Student: Which surface of the target, a bacterial MoaD/ThiS family protein, does this 75-residue minibinder cover?

Target: MATIRIPTPLRPYTNGRSDLTVSGGTIGQVLDNLVQQYPALRAHIFNENGELRPFVNLFIGEDNINDLQGTHTPVKEEDRILLIPSIAGG

Starting binder: SIEEEEKAKLKRAIKALKAIAKVLAKENPGMRKLARALISMLENAEKSDASAQGLKEFVLTIEDVIRLIIEAGKQ

Predicted structure:
């Protein structure tokens, strides 16, 4: 299981929690499990087609997943995942 | 207007956060890639026409990440 850090503006949708332990072997699986557990997060992470929103940045360690394998990037136990929404004008 | 004053305050905060991220990129080699990514995001936010609320949420997010980088550098 990996730890995902939720930024302050999204914490109302995770019952105030900043760090969540979520299962999944890839970033995509972790995100799917996250939004199943916290359904209010879904619209903040995925578009209506189920694709990752372009202004949502995900880091595993210090690396942006876009520099790796995207949502197929493997997740190891105790990996630290950061969810960083970029500025998009709302 | 009140909105424009709030945006100006937030843009000044963004400039200060960018300066901090630049120091972190130099002083914290273990998290340098993340610190450089923050610099890029902060530069884009500096130029953006986002709402005051959008800028505020972004500043809070960047502060969260900066705190994390500082803690990782103490390891």
């Amino acid at each position: 299981m990996a730890t995902i850090r939720i930024p302050t503006p999204l914490r109302p949708y995770t019952n105030g929690r900043s760090d969540l332990t979520v299962s999944g072997g890839t970033i995509g699986q972790v995100l799917d499990n996250l939004v199943q557990q916290y359904p209010a997060l879904r619209a903040h992470i995925f578009n209506e087609n189920g694709e990752l929103r372009p202004f949502v940045n995900l880091f595993i360690g210090e690396d942006n997943i876009n520099d790796l394998q995207g949502t197929h990037t493997p997740v190891k136990e105790e990996d630290r995942i950061l969810l960083i929404p970029s500025i998009a004008g709302g | 207007s009140i909105e424009e004053e709030e945006k100006a305050k937030l843009k000044r905060a963004i400039k200060a956060l960018k300066a901090i991220a630049k120091v972190l990129a130099k002083e914290n080699p273990g998290m340098r890639k993340l610190a450089r990514a923050l610099i890029s995001m902060l530069e884009n936010a500096e130029k953006s026409d986002a709402s005051a609320q959008g800028l505020k949420e972004f500043v809070l997010t960047i502060e969260d990440v900066i705190r994390l980088i500082i803690e990782a550098g103490k390891q």

Tutor: It covers a largely hydrophobic patch formed by the target's strand residues Phe59, Leu82 and Ile84, along with Pro7, Pro9 and Ile87. Polar target residues border it, including Thr8, Arg11, Asn57, Glu62 and Asp63. The binder meets it mainly with helices 2 and 3. All structures and outcomes here come from computer prediction, with nothing measured in an assay.

Student: Each step is compared with the baseline, the best design so far. I'm thinking about G30V+F58M for the binder. Is it worth it?

Tutor: Probably not; binding is predicted to fall sharply. The binder's loop residue Gly30 only grazes target Glu62, while its Phe58, in helix 3, rests on target Ser86 and Ile87. The variant has no reliable modelled placement. Either a stiffer loop or the lost aromatic ring could be responsible.

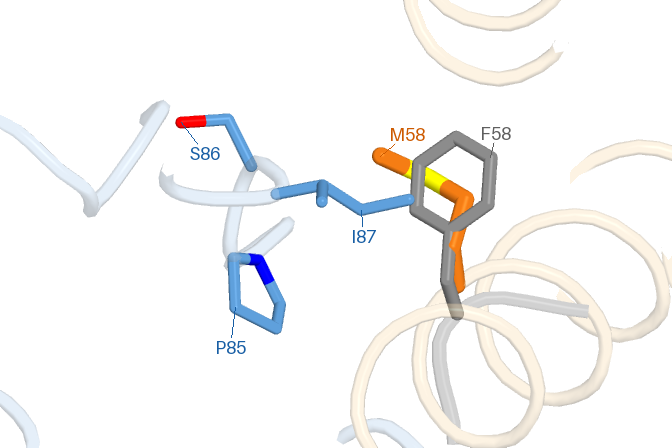
F58M beside target Pro85, Ser86 and Ile87, with the old side chain gray, the new one orange and target residues blue. In every panel, a dashed line is a polar contact in that particular model; the discussion ignores those that don't recur across predictions.

Student: Say what R32K+K33Y+M41I+L68Q does to the interaction with the target.

Tutor: It loosens the predicted interaction greatly, leaving the arrangement of the complex uncertain. In the baseline, binder Lys33 forms a salt bridge with target Asp63, and binder Met41 lies against target Asn57, Phe59 and Ile84. Tyrosine cannot supply that charge, and isoleucine has a different reach, but no single replacement can be blamed.

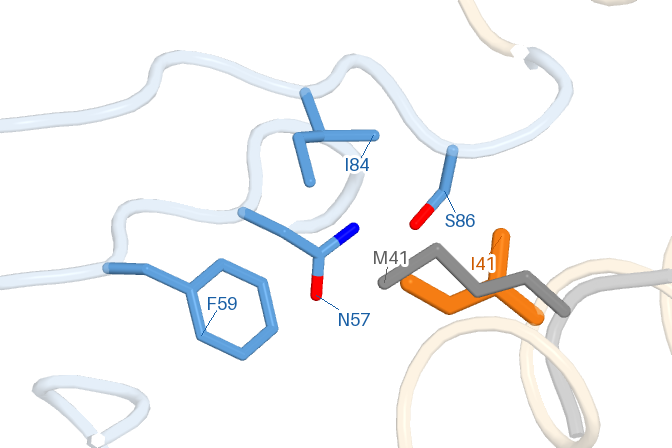
M41I with target Asn57, Phe59, Ile84 and Ser86.

Student: With L34I+F58I, does the binder become less sticky toward the target?

Tutor: Yes, much less sticky in the prediction, and again without a dependable bound structure. Binder Leu34, in helix 2, normally touches target Phe59, Glu62 and Leu82. Both replacements stay hydrophobic, so shape may be the problem. Both variants lacking binder Phe58 fare badly, though neither isolates it.

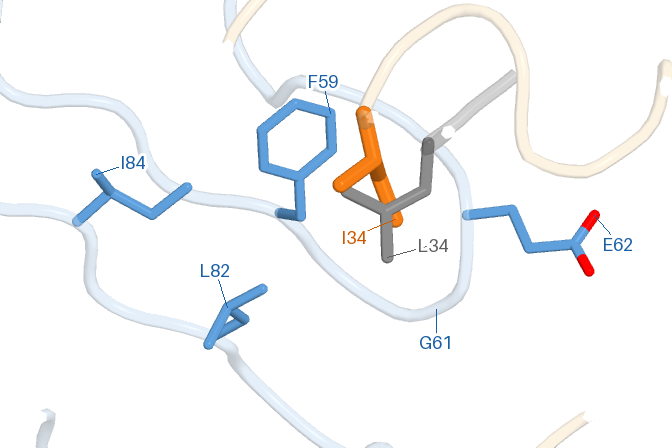
L34I near target Phe59, Glu62 and Leu82.

Student: For binding, is A37F an upgrade or a downgrade?

Tutor: A predicted upgrade, and it becomes the baseline. Binder Ala37, in helix 2, reaches only target Phe59. Phenylalanine covers both Phe59 and Asn57, while binder Met41 gives up its contacts with them. A broad, flat ring plausibly fills space that alanine leaves empty.

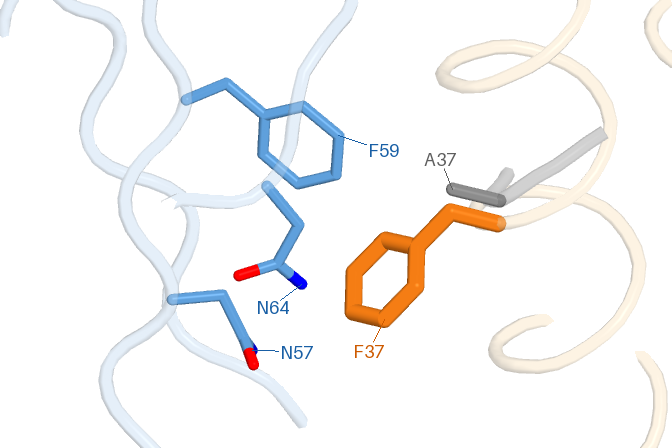
A37F with target Asn57, Phe59 and Asn64.

Student: Is F37K worth making?

Tutor: Probably not; a large drop in binding is predicted. The binder's lysine still touches target Phe59 but loses Asn57. A thin, flexible chain probably covers this surface less well than a ring, and its charge gains no salt bridge.

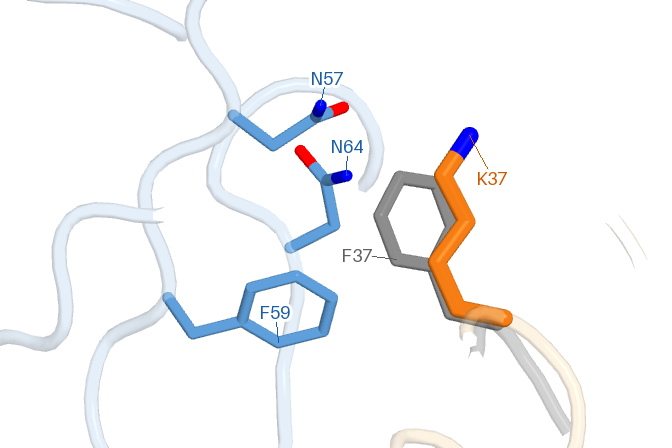
F37K with target Asn57, Phe59 and Asn64.

Student: What does R32K+S48L do to the interaction?

Tutor: Nothing notable; the predicted interaction holds, and the baseline stays. Binder Leu48, in a loop, settles against target Ile87 and Gly89, where serine only brushes Ile87. However, binder position 32 loses its backbone hydrogen bond to target Glu62, and binder Leu34 and Leu68 lose some packing. Gains and losses may cancel.

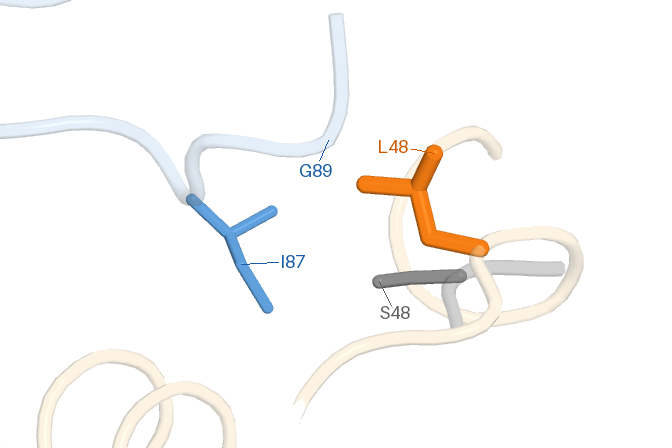
S48L beside target Ile87 and Gly89.

Student: Does A45E+T61S make the binder less sticky?

Tutor: Yes, it is predicted to be far less sticky. Binder Thr61, in helix 3, sits against target Pro7 and Ile84; serine, lacking the methyl group, contacts Pro85 instead. Binder Glu45 presses closer to target Ile87 than alanine does, but puts a charge beside a hydrophobic side chain. Either could be costly.

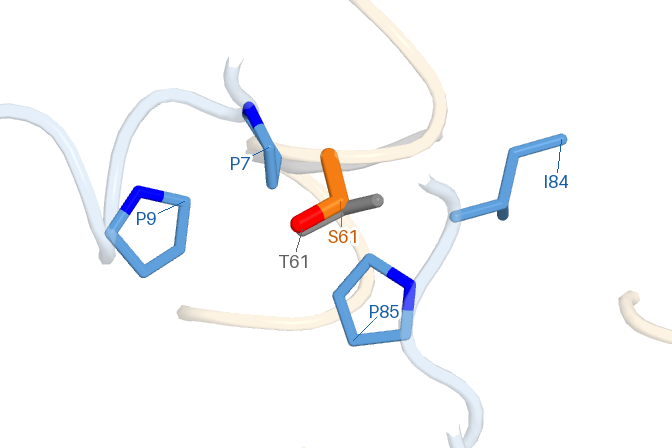
T61S among target Pro7, Pro9, Ile84 and Pro85.

Student: Is A13R+E57D an upgrade or a downgrade?

Tutor: An upgrade in predicted binding, so both replacements are carried forward. Binder position 13, in helix 1, has no lasting target contact before or after. Binder Asp57, in helix 3, rests on target Pro9 just as glutamate does, and binder Leu68 loses its contact with target Arg80. These contacts don't explain the gain.

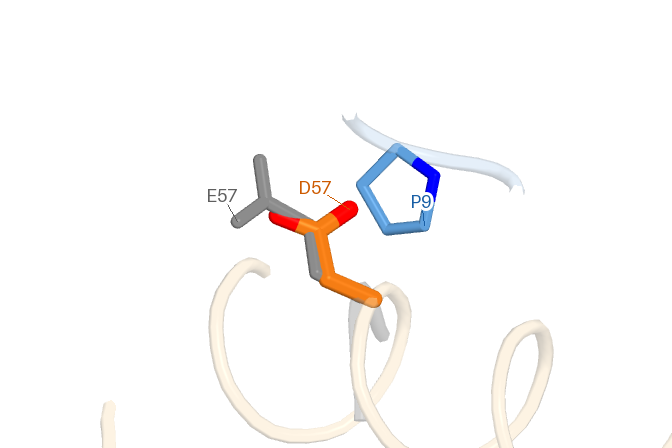
E57D beside target Pro9.

Student: I'm considering R32Y+F37L+D57F+D64Q. Is it worth it?

Tutor: Probably not; predicted binding falls steeply, and no trustworthy complex emerges. The binder gives up the Phe37 ring over target Asn57 and Phe59, and the Asp64 charge that pairs with target Arg11. Both are plausible causes, but the simultaneous replacements at binder positions 32 and 57 could also contribute.

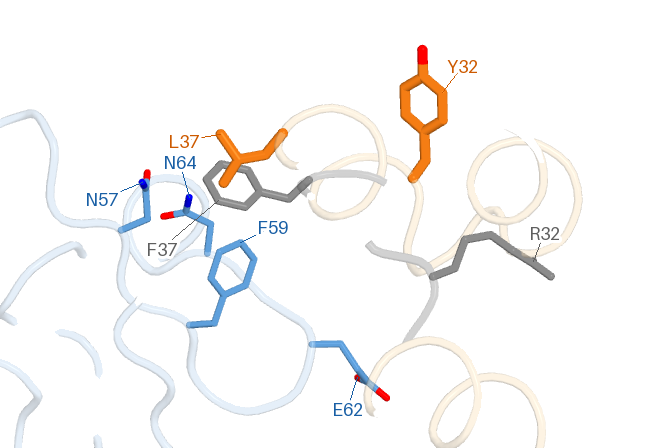
F37L and R32Y with target Asn57, Phe59, Glu62 and Asn64.

Student: Say what L34V does to the interaction.

Tutor: Little is expected to change, so leucine stays. The binder's shorter valine keeps target Phe59 and Glu62 but no longer reaches Leu82, and binder Ala45 slips off target Ile87. Reaching Leu82 from position 34 therefore seems dispensable.

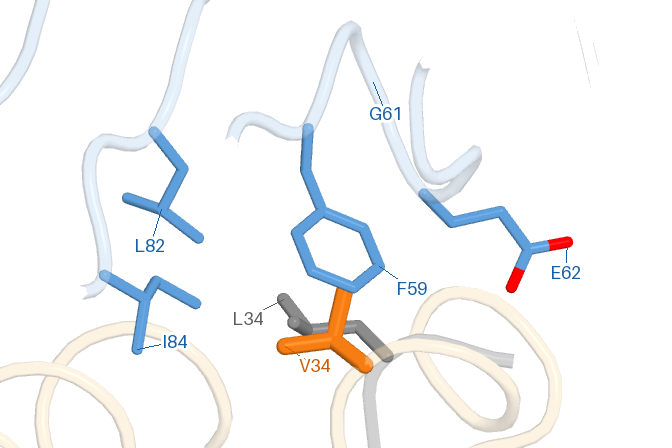
L34V near target Phe59, Glu62 and Leu82.

Student: With L34F+D57E, is the binder less sticky?

Tutor: Yes, far less by prediction, and its placement becomes unreliable. Restoring binder Glu57 beside target Pro9 returns to a residue that earlier designs accommodate. Suspicion therefore leans toward binder Phe34, whose ring may fit poorly by target Phe59 and Glu62, though this pair cannot prove it.

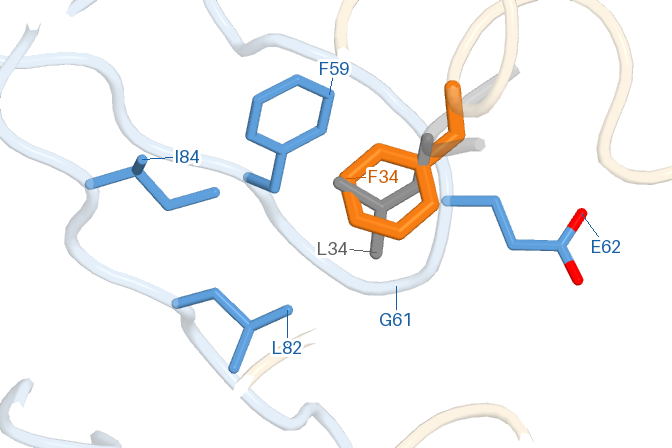
L34F near target Phe59, Glu62 and Leu82.

Student: Would I66L+L68V be an upgrade or a downgrade?

Tutor: A computed upgrade, and the pair joins the baseline. In helix 3, binder Val68 keeps leucine's contact with target Leu82 and adds Arg5, while binder Leu34 and Val65 let go of Leu82. Binder position 66 stays clear of the target. The compact valine may seat the helix better, or Leu66 may help the binder's own fold.

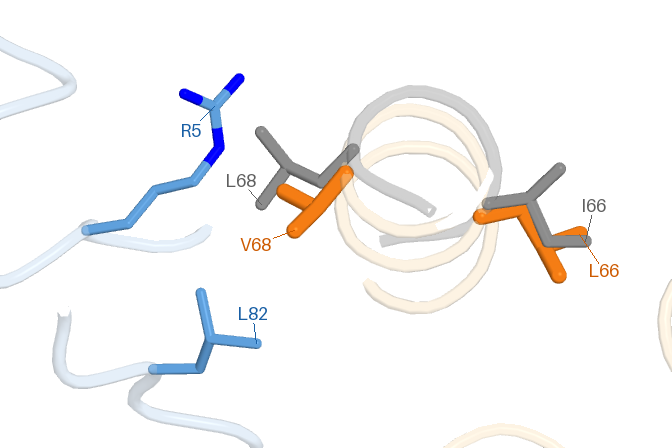
L68V and I66L, with target Arg5 and Leu82.

Student: How about M41E+E46I+G54A+R67E? Is that worthwhile?

Tutor: Probably, yes. A gain in binding is predicted, and all four enter the baseline. In helix 2, binder Met41 lies against target Ile84 and Ser86; glutamate instead hydrogen-bonds to Ser86, while binder Phe37 extends onto Ile84. Binder Leu55 loses its packing against target Ile87, and the other replaced positions have little or no target contact. The new bond may help, as may alanine's preference for helices, but the credit cannot be divided.

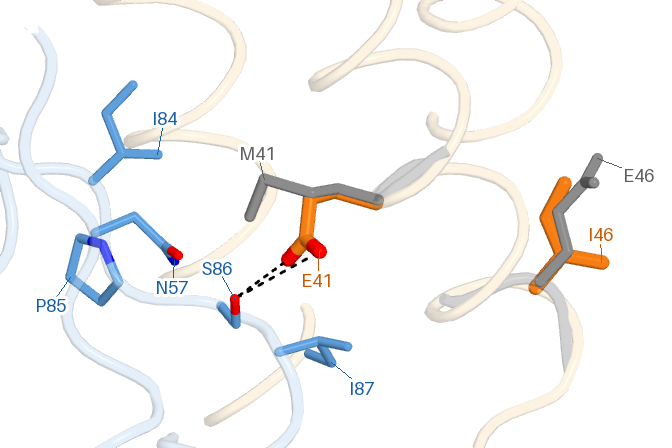
M41E and E46I, with target Ile84, Ser86 and Ile87.

Student: What does K33H+E41K+L55V+D64F do to the interaction?

Tutor: It loosens it severely in the prediction. Binder Asp64, in helix 3, hydrogen-bonds to target Thr8 and forms a salt bridge with Arg11. Phenylalanine trades these for packing against target Arg5, Pro7, Arg11 and Leu82. Binder His33 loses the bridge to target Asp63, and binder Lys41 exchanges the hydrogen bond to target Ser86 for one to the Gly90 backbone. The added packing apparently cannot repay the polar losses.

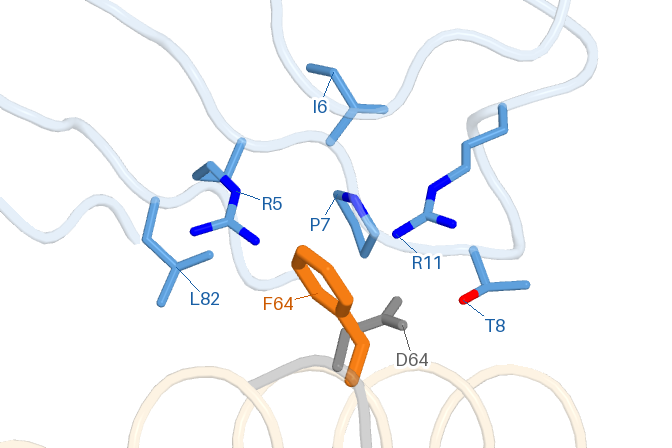
D64F among target Arg5, Pro7, Thr8, Arg11 and Leu82.

Student: Does the binder become less sticky with R32Q+D64H?

Tutor: Yes, a large loss is expected. Binder Gln32 preserves the backbone hydrogen bond to target Glu62, but binder His64 merely skims target Arg5, Thr8 and Arg11. Nearby, binder Leu60 and Thr61 lose target Pro9 and Ile84, respectively. Despite new hydrogen bonds elsewhere, losing aspartate's charge and bonds looks the likelier cause.

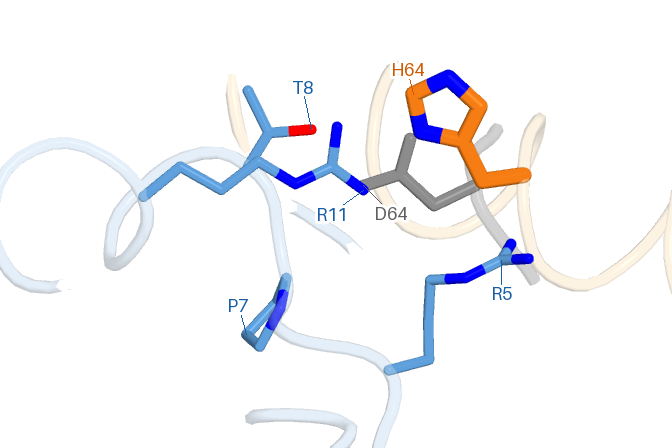
D64H with target Arg5, Pro7, Thr8 and Arg11.

Student: Is M31Y+T61W an upgrade or a downgrade?

Tutor: A major predicted downgrade. Binder Trp61 keeps target Pro7 and Ile84, adds Leu83 and Pro85, and hydrogen-bonds to the Leu83 backbone. Yet binder Leu60 loses target Thr8, and in the binder's loop Tyr31 hardly reaches target Gly61 and Glu62, which methionine covers. The bulky rings may disturb the fit despite the extra contacts.

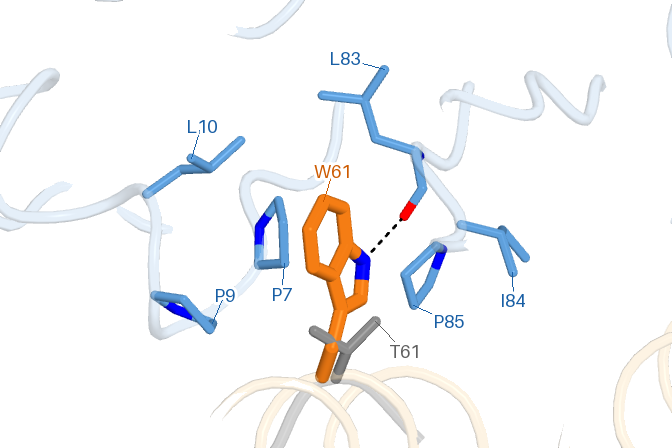
T61W among target Pro7, Leu83, Ile84 and Pro85.

Student: Is A45G worth it?

Tutor: Not for binding; no real change is expected, and alanine stays. Without the methyl group, binder position 45 nearly loses target Ile87, while binder Glu41 gains a hydrogen bond to that residue's backbone. The alanine contact seems minor, or the new bond compensates.

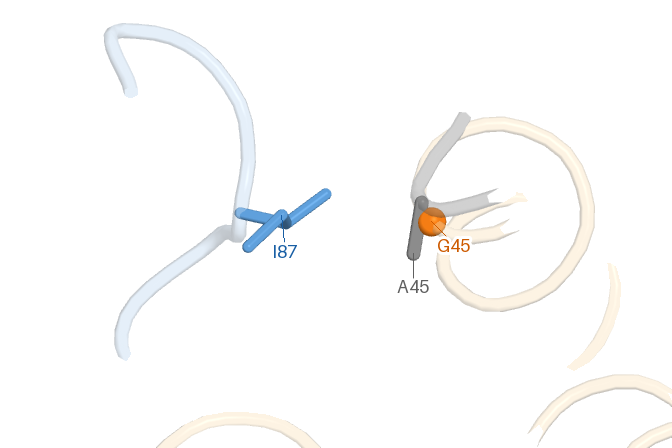
A45G beside target Ile87.

Student: Say what F37M+V65M does to the interaction.

Tutor: It is predicted to loosen it greatly. Binder Met37 touches the same target residues as phenylalanine: Asn57, Phe59 and Ile84. Binder Met65, in helix 3, adds target Leu82 to valine's Ile84, but binder Thr61 loses Ile84, and binder Met31 and Leu34 lose some packing. Flexible chains may fit less snugly than the ring and compact valine.

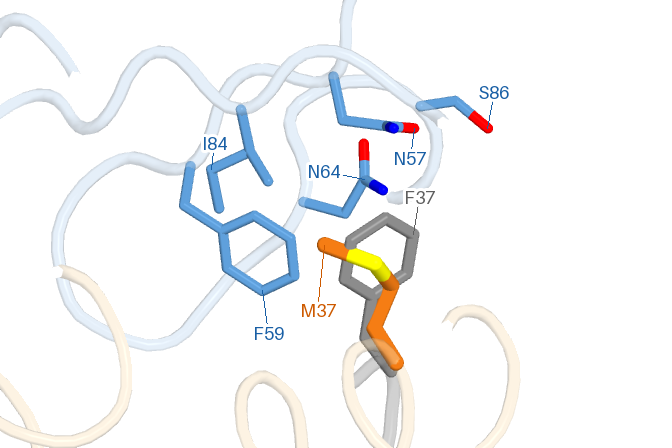
F37M with target Asn57, Phe59 and Ile84.

Student: With L34F+V65W, does the binder become less sticky?

Tutor: Yes, much less sticky, as modelled. Binder Phe34 gains target Leu82 and Ile84, and binder Trp65 spreads from Ile84 onto Arg5, Pro7 and Leu82. Meanwhile binder Met31 leaves target Gly61 and Glu62, and binder Thr61 leaves Ile84. The rings may crowd the same patch and displace their neighbours.

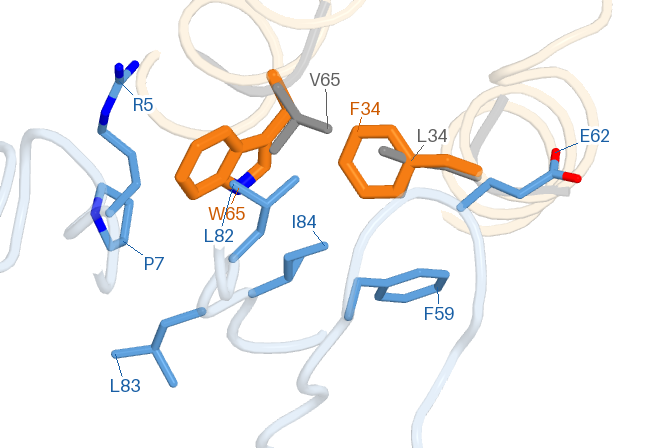
L34F and V65W with target Arg5, Pro7, Phe59, Leu82 and Ile84.

Student: Which design is best overall?

Tutor: The baseline carrying A13R+A37F+M41E+E46I+G54A+E57D+I66L+R67E+L68V. It is predicted to bind far better than the start, with a confidently modelled interface.

Final binder: SIEEEEKAKLKRRIKALKAIAKVLAKENPGMRKLARFLISELENAIKSDASAQALKDFVLTIEDVLEVIIEAGKQ

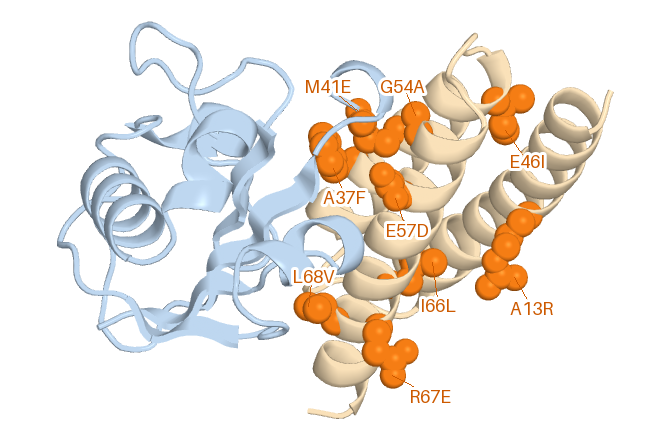
The final complex, with the target pale blue, the binder pale orange and side chains that differ from the start as orange spheres.

Student: So what does this target want from a binder?

Tutor: The predictions favor an aromatic ring at binder position 37, over target Asn57, Phe59 and Ile84; this is the only gain traced to a single replacement. Around it they favor modest side chains on the binder: leucine or valine at 34 by target Phe59, Thr61 and Val65 on target Ile84, and Val68 on target Leu82. Binder Phe58, against target Ile87, also looks worth keeping.

At the rim they favor matched polar partners: binder Asp64 with target Thr8 and Arg11, binder Lys33 with target Asp63, and binder Glu41 with target Ser86. Binder positions 45 and 48 appear more forgiving.

They disfavor lysine at binder position 37 and, judging only from combined replacements, losing those charge pairs or putting large rings at binder positions 34, 61 and 65. On this surface, extra contacts alone do not bring better predicted binding.